Edits to a minibinder against a BON domain-containing protein

The target was a BON domain-containing protein from Planctomycetota.

Target sequence, possibly a single domain of the protein: MTSTPKQNMKVRVERSLQQLGYTDVTVTDQGDGQVTLTCIGLDRNDLCVLKAAIQSVVGVSSVKTKTK

Starting binder sequence: SLRAAIRILKRGIRAYKRLLKKRPSEAADIMLTIMILKKVRKLMEKELKENPENNEAIDAKRIARAIVMQLRLNGLAPYAEVLEAQIN

Predicted complex (target, then binder):
């Protein structure tokens, strides 16, 4: 039920990335729940998986991915 | 495919709406779960519209399993099984 309002949304996103096995992803908090994931060497399927998973995190309003 | 992922999400949302009617005492958590799935569905629909070539490259089961994992991590673990059942 209750979200943990003191938990940092960025920390929750980073935890989720670890659980999914994505360690080379940089999280940028753009404000207002907008998150950008900067990814290295991920294919299109992995990028869609990441977007769906991070969109599922409480406090995240939108997700964008960038590739290097 | 993205289309398959969208279908799984739609089935999940319908299943959660039925659960809401059976368990009104859990309404806040069930409605939060529905809101989450609707946001992901809209994201996948946007992805399909903007990058239609990605539709065939995408493994719907991986997407759905990732969402199931996030439900477990966000304190919505009792509801993860409902979505997981829709993956087949």
């Amino acid at each position: 039920m209750t979200s943990t309002p003191k938990q940092n949304m960025k920390v929750r996103v980073e935890r989720s990335l670890q659980q999914l096995g994505y360690t080379d992803v940089t999280v940028t908090d753009q404000g207002d729940g907008q998150v950008t994931l900067t990814c290295i060497g991920l294919d299109r399927n992995d990028l869609c998986v990441l977007k769906a998973a991070i969109q599922s995190v409480v406090g995240v309003s939108s997700v964008k991915t960038k590739t290097k | 495919s993205l289309r398959a992922a969208i279908r799984i999400l739609k089935r999940g949302i319908r299943a959660y709406k039925r659960l809401l009617k059976k368990r009104p005492s859990e309404a806040a958590d069930i409605m939060l779960t529905i809101m989450i799935l609707k946001k992901v569905r809209k994201l996948m629909e946007k992805e399909l519209k903007e990058n239609p070539e990605n539709n065939e490259a995408i493994d719907a089961k991986r997407i759905a399993r990732a969402i199931v994992m996030q439900l477990r991590l966000n304190g919505l673990a009792p509801y993860a099984e409902v979505l997981e059942a829709q993956i087949n």

All structures and changes in binding described here were predicted by computation, not measured.

The first trial made the edit Gln70Tyr in the binder's third helix, where the glutamine had hydrogen-bonded to target Ser16 and rested against Ala53 and Ser56. The variant was a far poorer predicted binder and was dropped. It could not be placed reliably on the target, so its contacts were unknown. A rigid aromatic ring may have been too bulky for a site that held a slender, polar side chain.

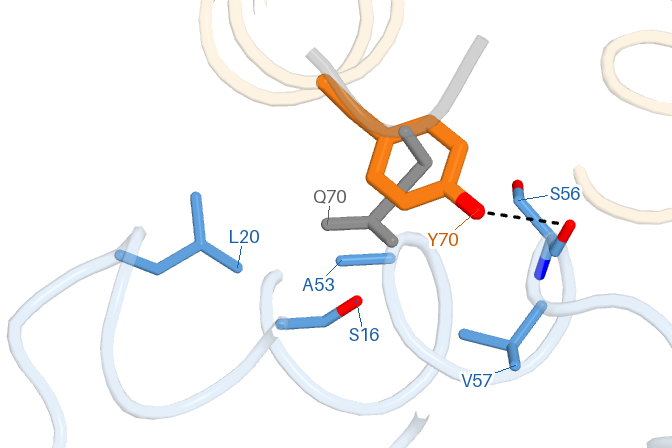
Gln70Tyr, with the old side chain in gray, the new one in orange, and target Ser16, Leu20, Ala53, Ser56 and Val57 in blue. The close-ups each come from a single predicted structure, whose polar contacts are dashed; only those that persist from model to model count as bonds in the text.

Ile67Val shortened a third-helix side chain that had only grazed target Ala52 and Ser56. By the score it was about level with the parent sequence, the best design so far, which was kept. Valine grazed the same residues, suggesting that the extra methyl group of isoleucine contributed little.

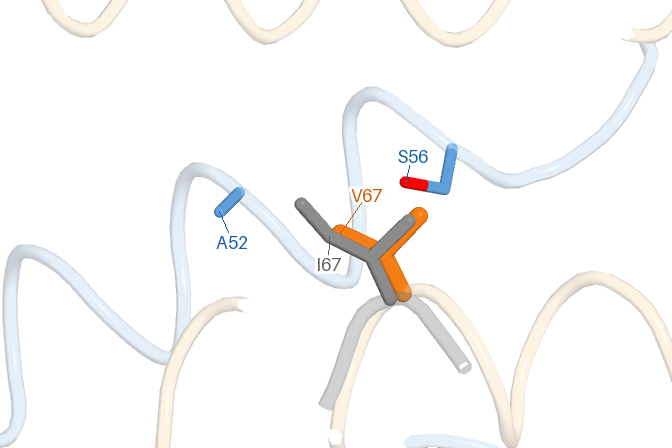
Ile67Val beside target Ala52 and Ser56.

The next trial paired Met44Asn in the second helix with Ala66Trp in the third. The methionine had lightly touched target Cys48 and Ala52, and the alanine had just reached target Leu20, Val49 and Ala53. This pair was far inferior by the score and was discarded. No dependable model of the complex emerged. Tryptophan may have overfilled the space around the alanine, although its effect could not be separated from that of the asparagine.

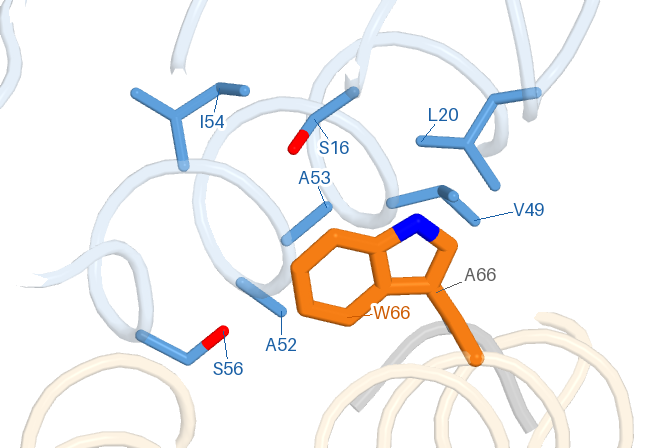
Ala66Trp among target residues including Leu20, Val49 and Ala53.

Ile67Thr put a hydroxyl group where the binder's isoleucine had brushed target Ala52 and Ser56. The result was a poorer predicted binder, and the parent sequence stood. Threonine made no lasting contact with the target, and binder Val40 lost its packing against target Gln55, though some contacts formed elsewhere. Because the similarly shaped valine had been tolerated, polarity was a likelier cause than size.

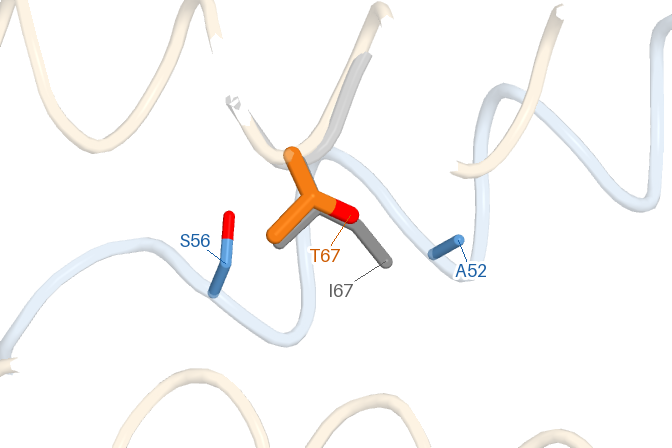
Ile67Thr with target Ala52 and Ser56.

Asn74Glu introduced a negative charge further along the third helix, where the asparagine had made only glancing contact with target Val57 and Val58. This design was superior by the score and became the parent sequence. The glutamate formed a salt bridge with target Arg12 and packed against Val58, while binder Lys39 gained hydrogen bonds to the backbone of target Gln55 and Val60. Pairing an acid with the positively charged arginine probably accounted for much of the gain.

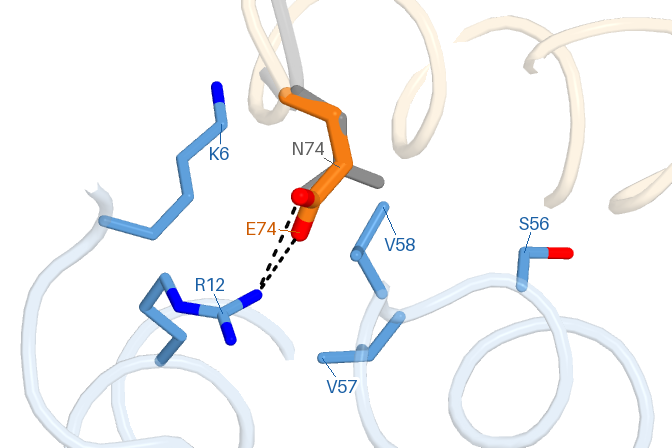
Asn74Glu near target Lys6, Arg12, Ser56, Val57 and Val58.

Met35Glu and Glu74Asn were then tried together. The methionine, in the second helix, had no persistent target contact, whereas the glutamate had engaged target Arg12 and Val58. The variant proved inferior by the score, and neither edit was kept. Binder Glu35 found no steady partner, and Asn74 only skimmed target Arg12, Val57 and Val58. The hydrogen bonds from binder Lys39 to the target backbone also disappeared. Loss of the salt bridge was the likely cause, as this mirrored the preceding trial.

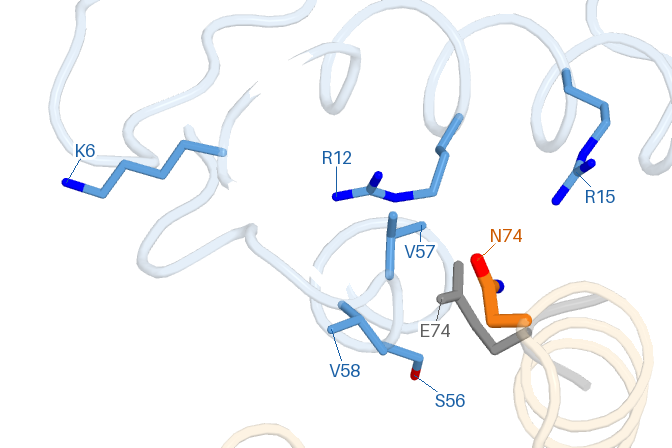
Glu74Asn with nearby target residues including Arg12, Val57 and Val58.

Another trial combined Arg62Lys and Glu74Asp, both preserving charge in the third helix. The arginine had a salt bridge to target Asp46, a hydrogen bond to Tyr22 and packing against Val49, and the glutamate had its bridge to target Arg12. Predicted binding was essentially unchanged, so the parent sequence was retained. Lysine kept the contacts with target Asp46 and Val49 but not Tyr22. Aspartate still paired with target Arg12 and added a hydrogen bond to the backbone of Val58. At binder position 74, charge seemed to matter more than length.

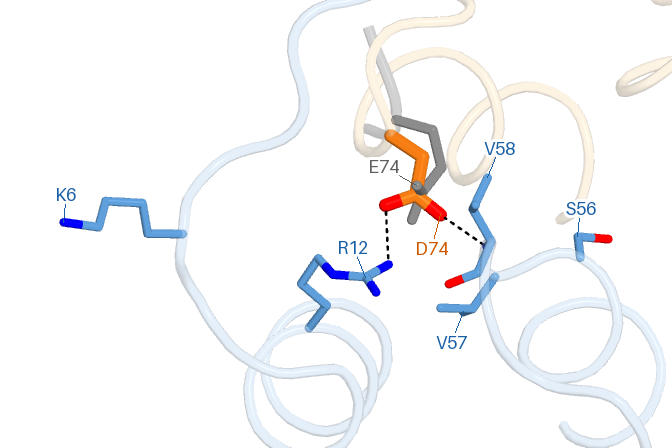
Glu74Asp alongside target Lys6, Arg12, Ser56, Val57 and Val58.

Ile67Leu moved the branch point of a side chain that, in the current parent sequence, lay against target Ala52. The two designs were comparable by the score, and isoleucine stayed. Leucine sat loosely by target Ala52, Ala53 and Ser56, with some rearrangement of packing elsewhere. The position appeared to accept aliphatic side chains of several shapes.

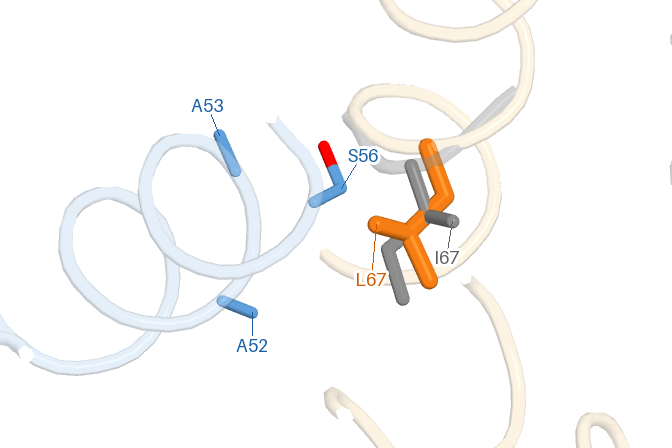
Ile67Leu next to target Ala52, Ala53 and Ser56.

Ala57Phe, in the loop between the binder's second and third helices, came together with Ile67Val. The alanine had scarcely reached target Asn45, and the isoleucine had rested on target Ala52. The pair gave a better predicted binder, and both edits were carried forward. Phenylalanine packed against target Arg44, valine kept the Ala52 contact, and binder Glu74 gained a hydrogen bond to the backbone of target Val58. Since Ile67Val alone had made little difference earlier, the ring lying against the arginine was a plausible source of the gain, but Ala57Phe was never tested by itself.

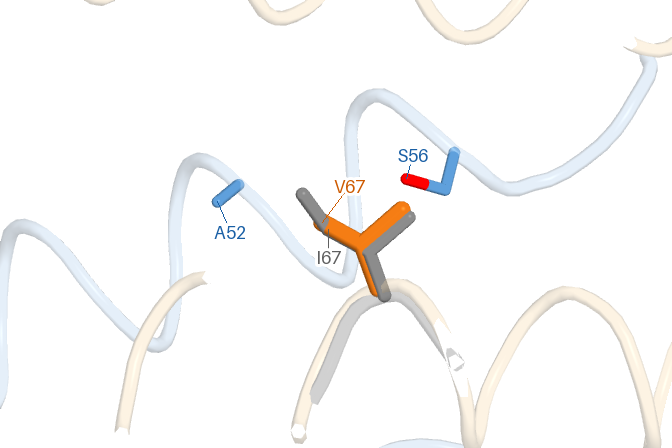
Ile67Val shown with target Ala52 and Ser56.

Gln70Trp replaced the glutamine that hydrogen-bonded to target Ser16 and now lay against Ser56 and Val57. By the score the variant was far inferior, and it was set aside. Tryptophan still contacted target Ser56 and Val57, but the bond to Ser16 was gone, and binder Leu32, Val40 and Ile58 each lost some packing. Together with the tyrosine result, this suggested that the site favored a slim hydrogen-bonding side chain over a large ring.

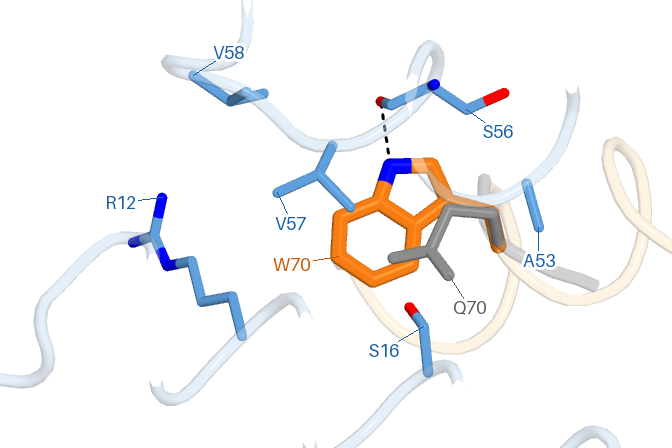
Gln70Trp among target residues including Ser16, Ser56 and Val57.

Asn54Gly removed a side chain in the binder's loop that had both hydrogen-bonded to and packed against target Arg44. The edit yielded a better predicted binder, which became the parent sequence. Glycine itself hardly touched the arginine, but binder Glu47 gained a salt bridge to it and the backbone of binder Asn51 gained a hydrogen bond, while binder Phe57 ceased to pack there. Glycine allows backbone angles that most residues disfavor, and it may have let the loop settle more favorably around target Arg44.

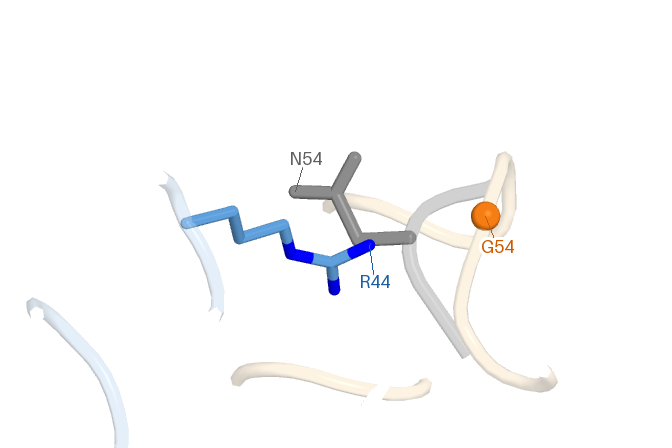
Asn54Gly beside target Arg44.

Phe57His and Ala66Asp followed as a pair. The loop phenylalanine now only brushed target Asn45, and the helical alanine lay at the edge of contact with target Leu20, Val49 and Ala53. A far poorer predicted binder resulted, and both edits were dropped. Histidine brushed Asn45 as its predecessor had, while aspartate pressed against target Leu20 and binder Ile63, Val67 and Gln70 lost packing contacts. A charge placed against a hydrophobic patch was the likelier problem, although neither edit was isolated.

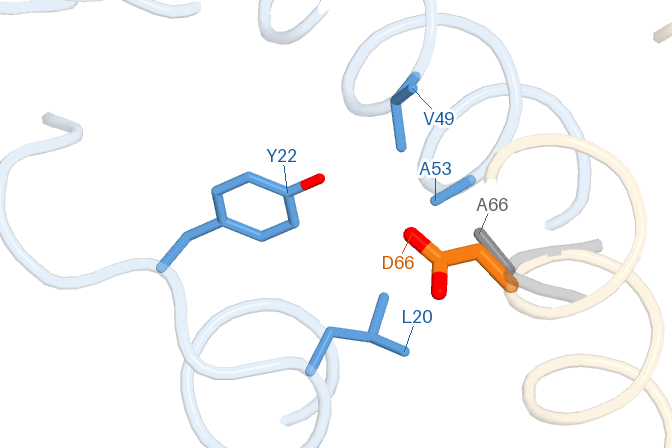
Ala66Asp with target Leu20, Tyr22, Val49 and Ala53.

Glu74Lys reversed the charge of the residue that had bridged to target Arg12, packed against Val57 and Val58, and bonded to the Val58 backbone. It was far inferior by the score and was not kept. Of those contacts, lysine retained only the packing on Val58. It probably turned attraction to the target's arginine into repulsion, consistent with acids faring best here and neutral asparagine less well.

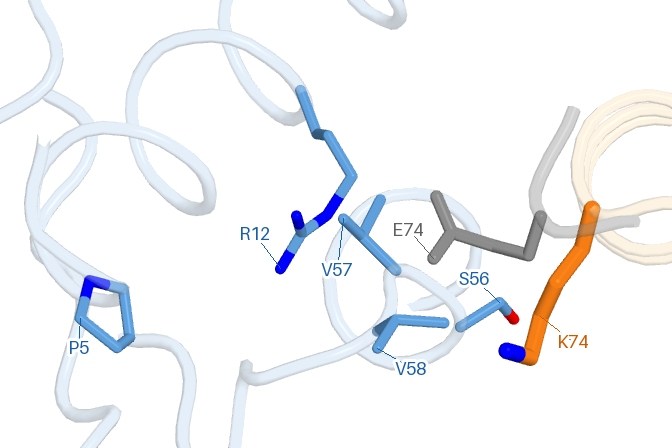
Glu74Lys near target Pro5, Arg12, Ser56, Val57 and Val58.

Lys21Arg exchanged basic residues in the binder's first helix, at a position with no stable target contact. The variant was neither a better nor a poorer predicted binder, and the parent sequence remained. Arginine did not engage the target either, which probably explained the result. A hydrogen bond from binder Asn55 to target Arg44 vanished without evident cost.

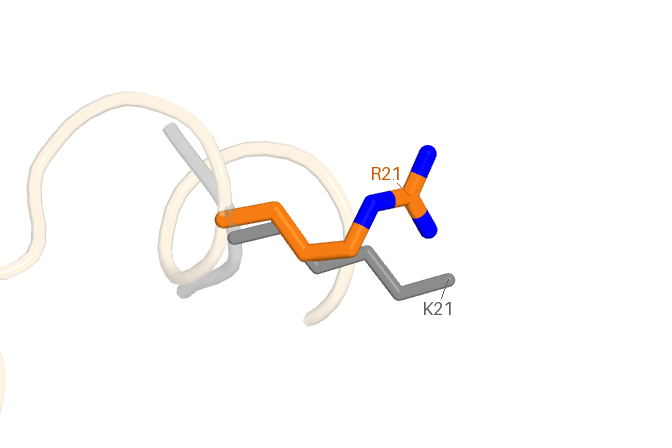
Lys21Arg, with no target residue near enough to be drawn.

Glu53Gly altered a loop residue that had hydrogen-bonded to target Arg44 through its backbone. By the score this was about a tie, so glutamate was retained. Glycine made the same bond, and the side chain was presumably dispensable because the contact belonged to the main chain.

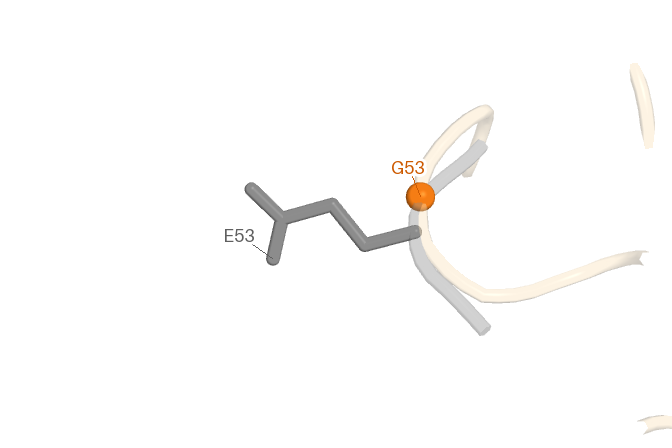
Glu53Gly, shown without any target residues.

Glu47Asp in the second helix was combined with Arg62Trp in the third. The glutamate had formed salt bridges with target Arg44 and Lys51 and touched Cys48, while the arginine had contacted target Tyr22, Asp46 and Val49. Predicted binding stayed about the same, and the edits were not adopted. Aspartate preserved both bridges but lost the Cys48 contact. Tryptophan gave up the arginine's polar bonds and lay across target Asn45, Asp46 and Val49, so its broader packing may have made up for them.

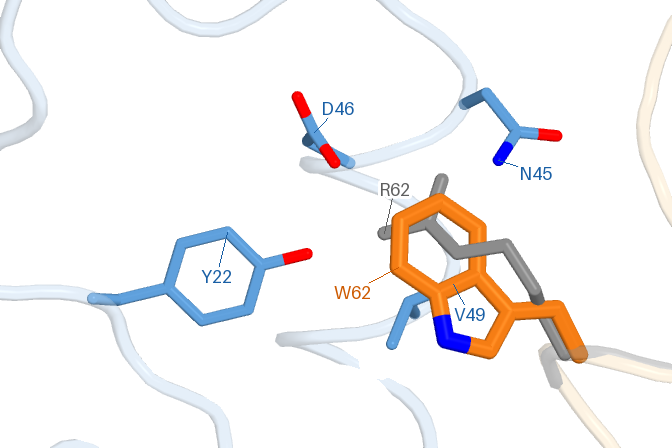
Arg62Trp with target Tyr22, Asn45, Asp46 and Val49.

Lys22Glu and Lys49Glu reversed charges in the binder's first and second helices, where neither lysine had held a contact with the target. The variant roughly matched the parent sequence by the score and did not replace it. Neither glutamate found a steady target partner, and binder Asn55 lost its hydrogen bond to target Arg44. Charge at these positions outside the interface seemed to matter little.

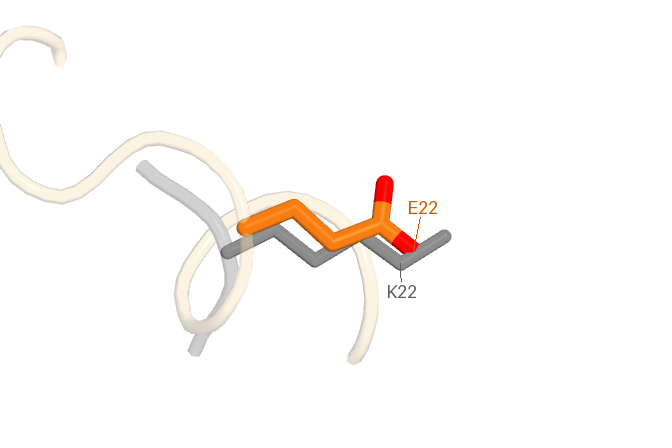
Lys22Glu, with no target residue within drawing range.

The best design overall carried Asn54Gly, Ala57Phe, Ile67Val and Asn74Glu. It was a far better predicted binder than the starting design, and its interface was modelled with confidence.

Final binder sequence: SLRAAIRILKRGIRAYKRLLKKRPSEAADIMLTIMILKKVRKLMEKELKENPEGNEFIDAKRIARAVVMQLRLEGLAPYAEVLEAQIN

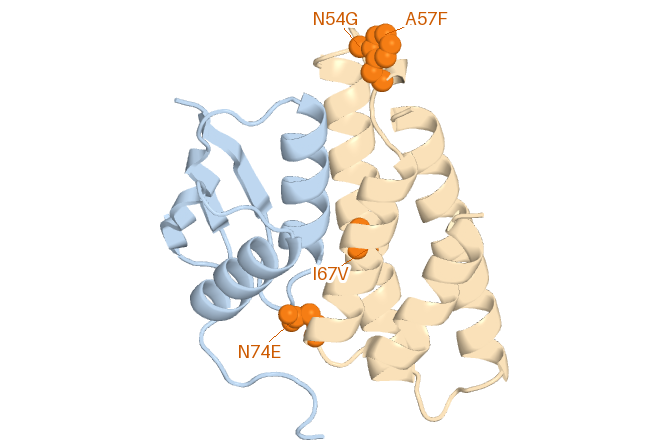
The whole final complex, with the target in pale blue, the binder in pale orange and the side chains that differ from the start as orange spheres.

Taken together, the predictions favored a binder with a largely hydrophobic face on two helices and polar partners for the target's charges. In the second helix, binder Leu32, Ile36, Lys39, Val40 and Leu43 covered target Lys51, Ala52, Gln55, Ser56 and Val58. In the third, binder Ile63 met target Cys48 and Val49, and binder Met69 and Leu73 lay around target Gln19. None of these binder residues was edited, so their importance was inferred from contacts alone. The clearest tested preferences were an acid at binder position 74 facing target Arg12, glutamine rather than an aromatic residue at 70 facing target Ser16, and an aliphatic side chain at 67 by target Ala52.

Around target Arg44, the predictions favored glycine at binder position 54, with the loop backbone supplying hydrogen bonds and an acid at 47 bridging to target Arg44 and Lys51. Phenylalanine at 57 may have helped, though its packing did not persist. Position 62, by target Asp46 and Val49, appeared to accept either a basic residue or tryptophan. The changes to avoid were large rings at 70, a lost or reversed charge at 74 and a polar side chain at 67. Bulk or charge in place of binder Ala66 was probably also unfavorable, although that evidence came only from paired edits.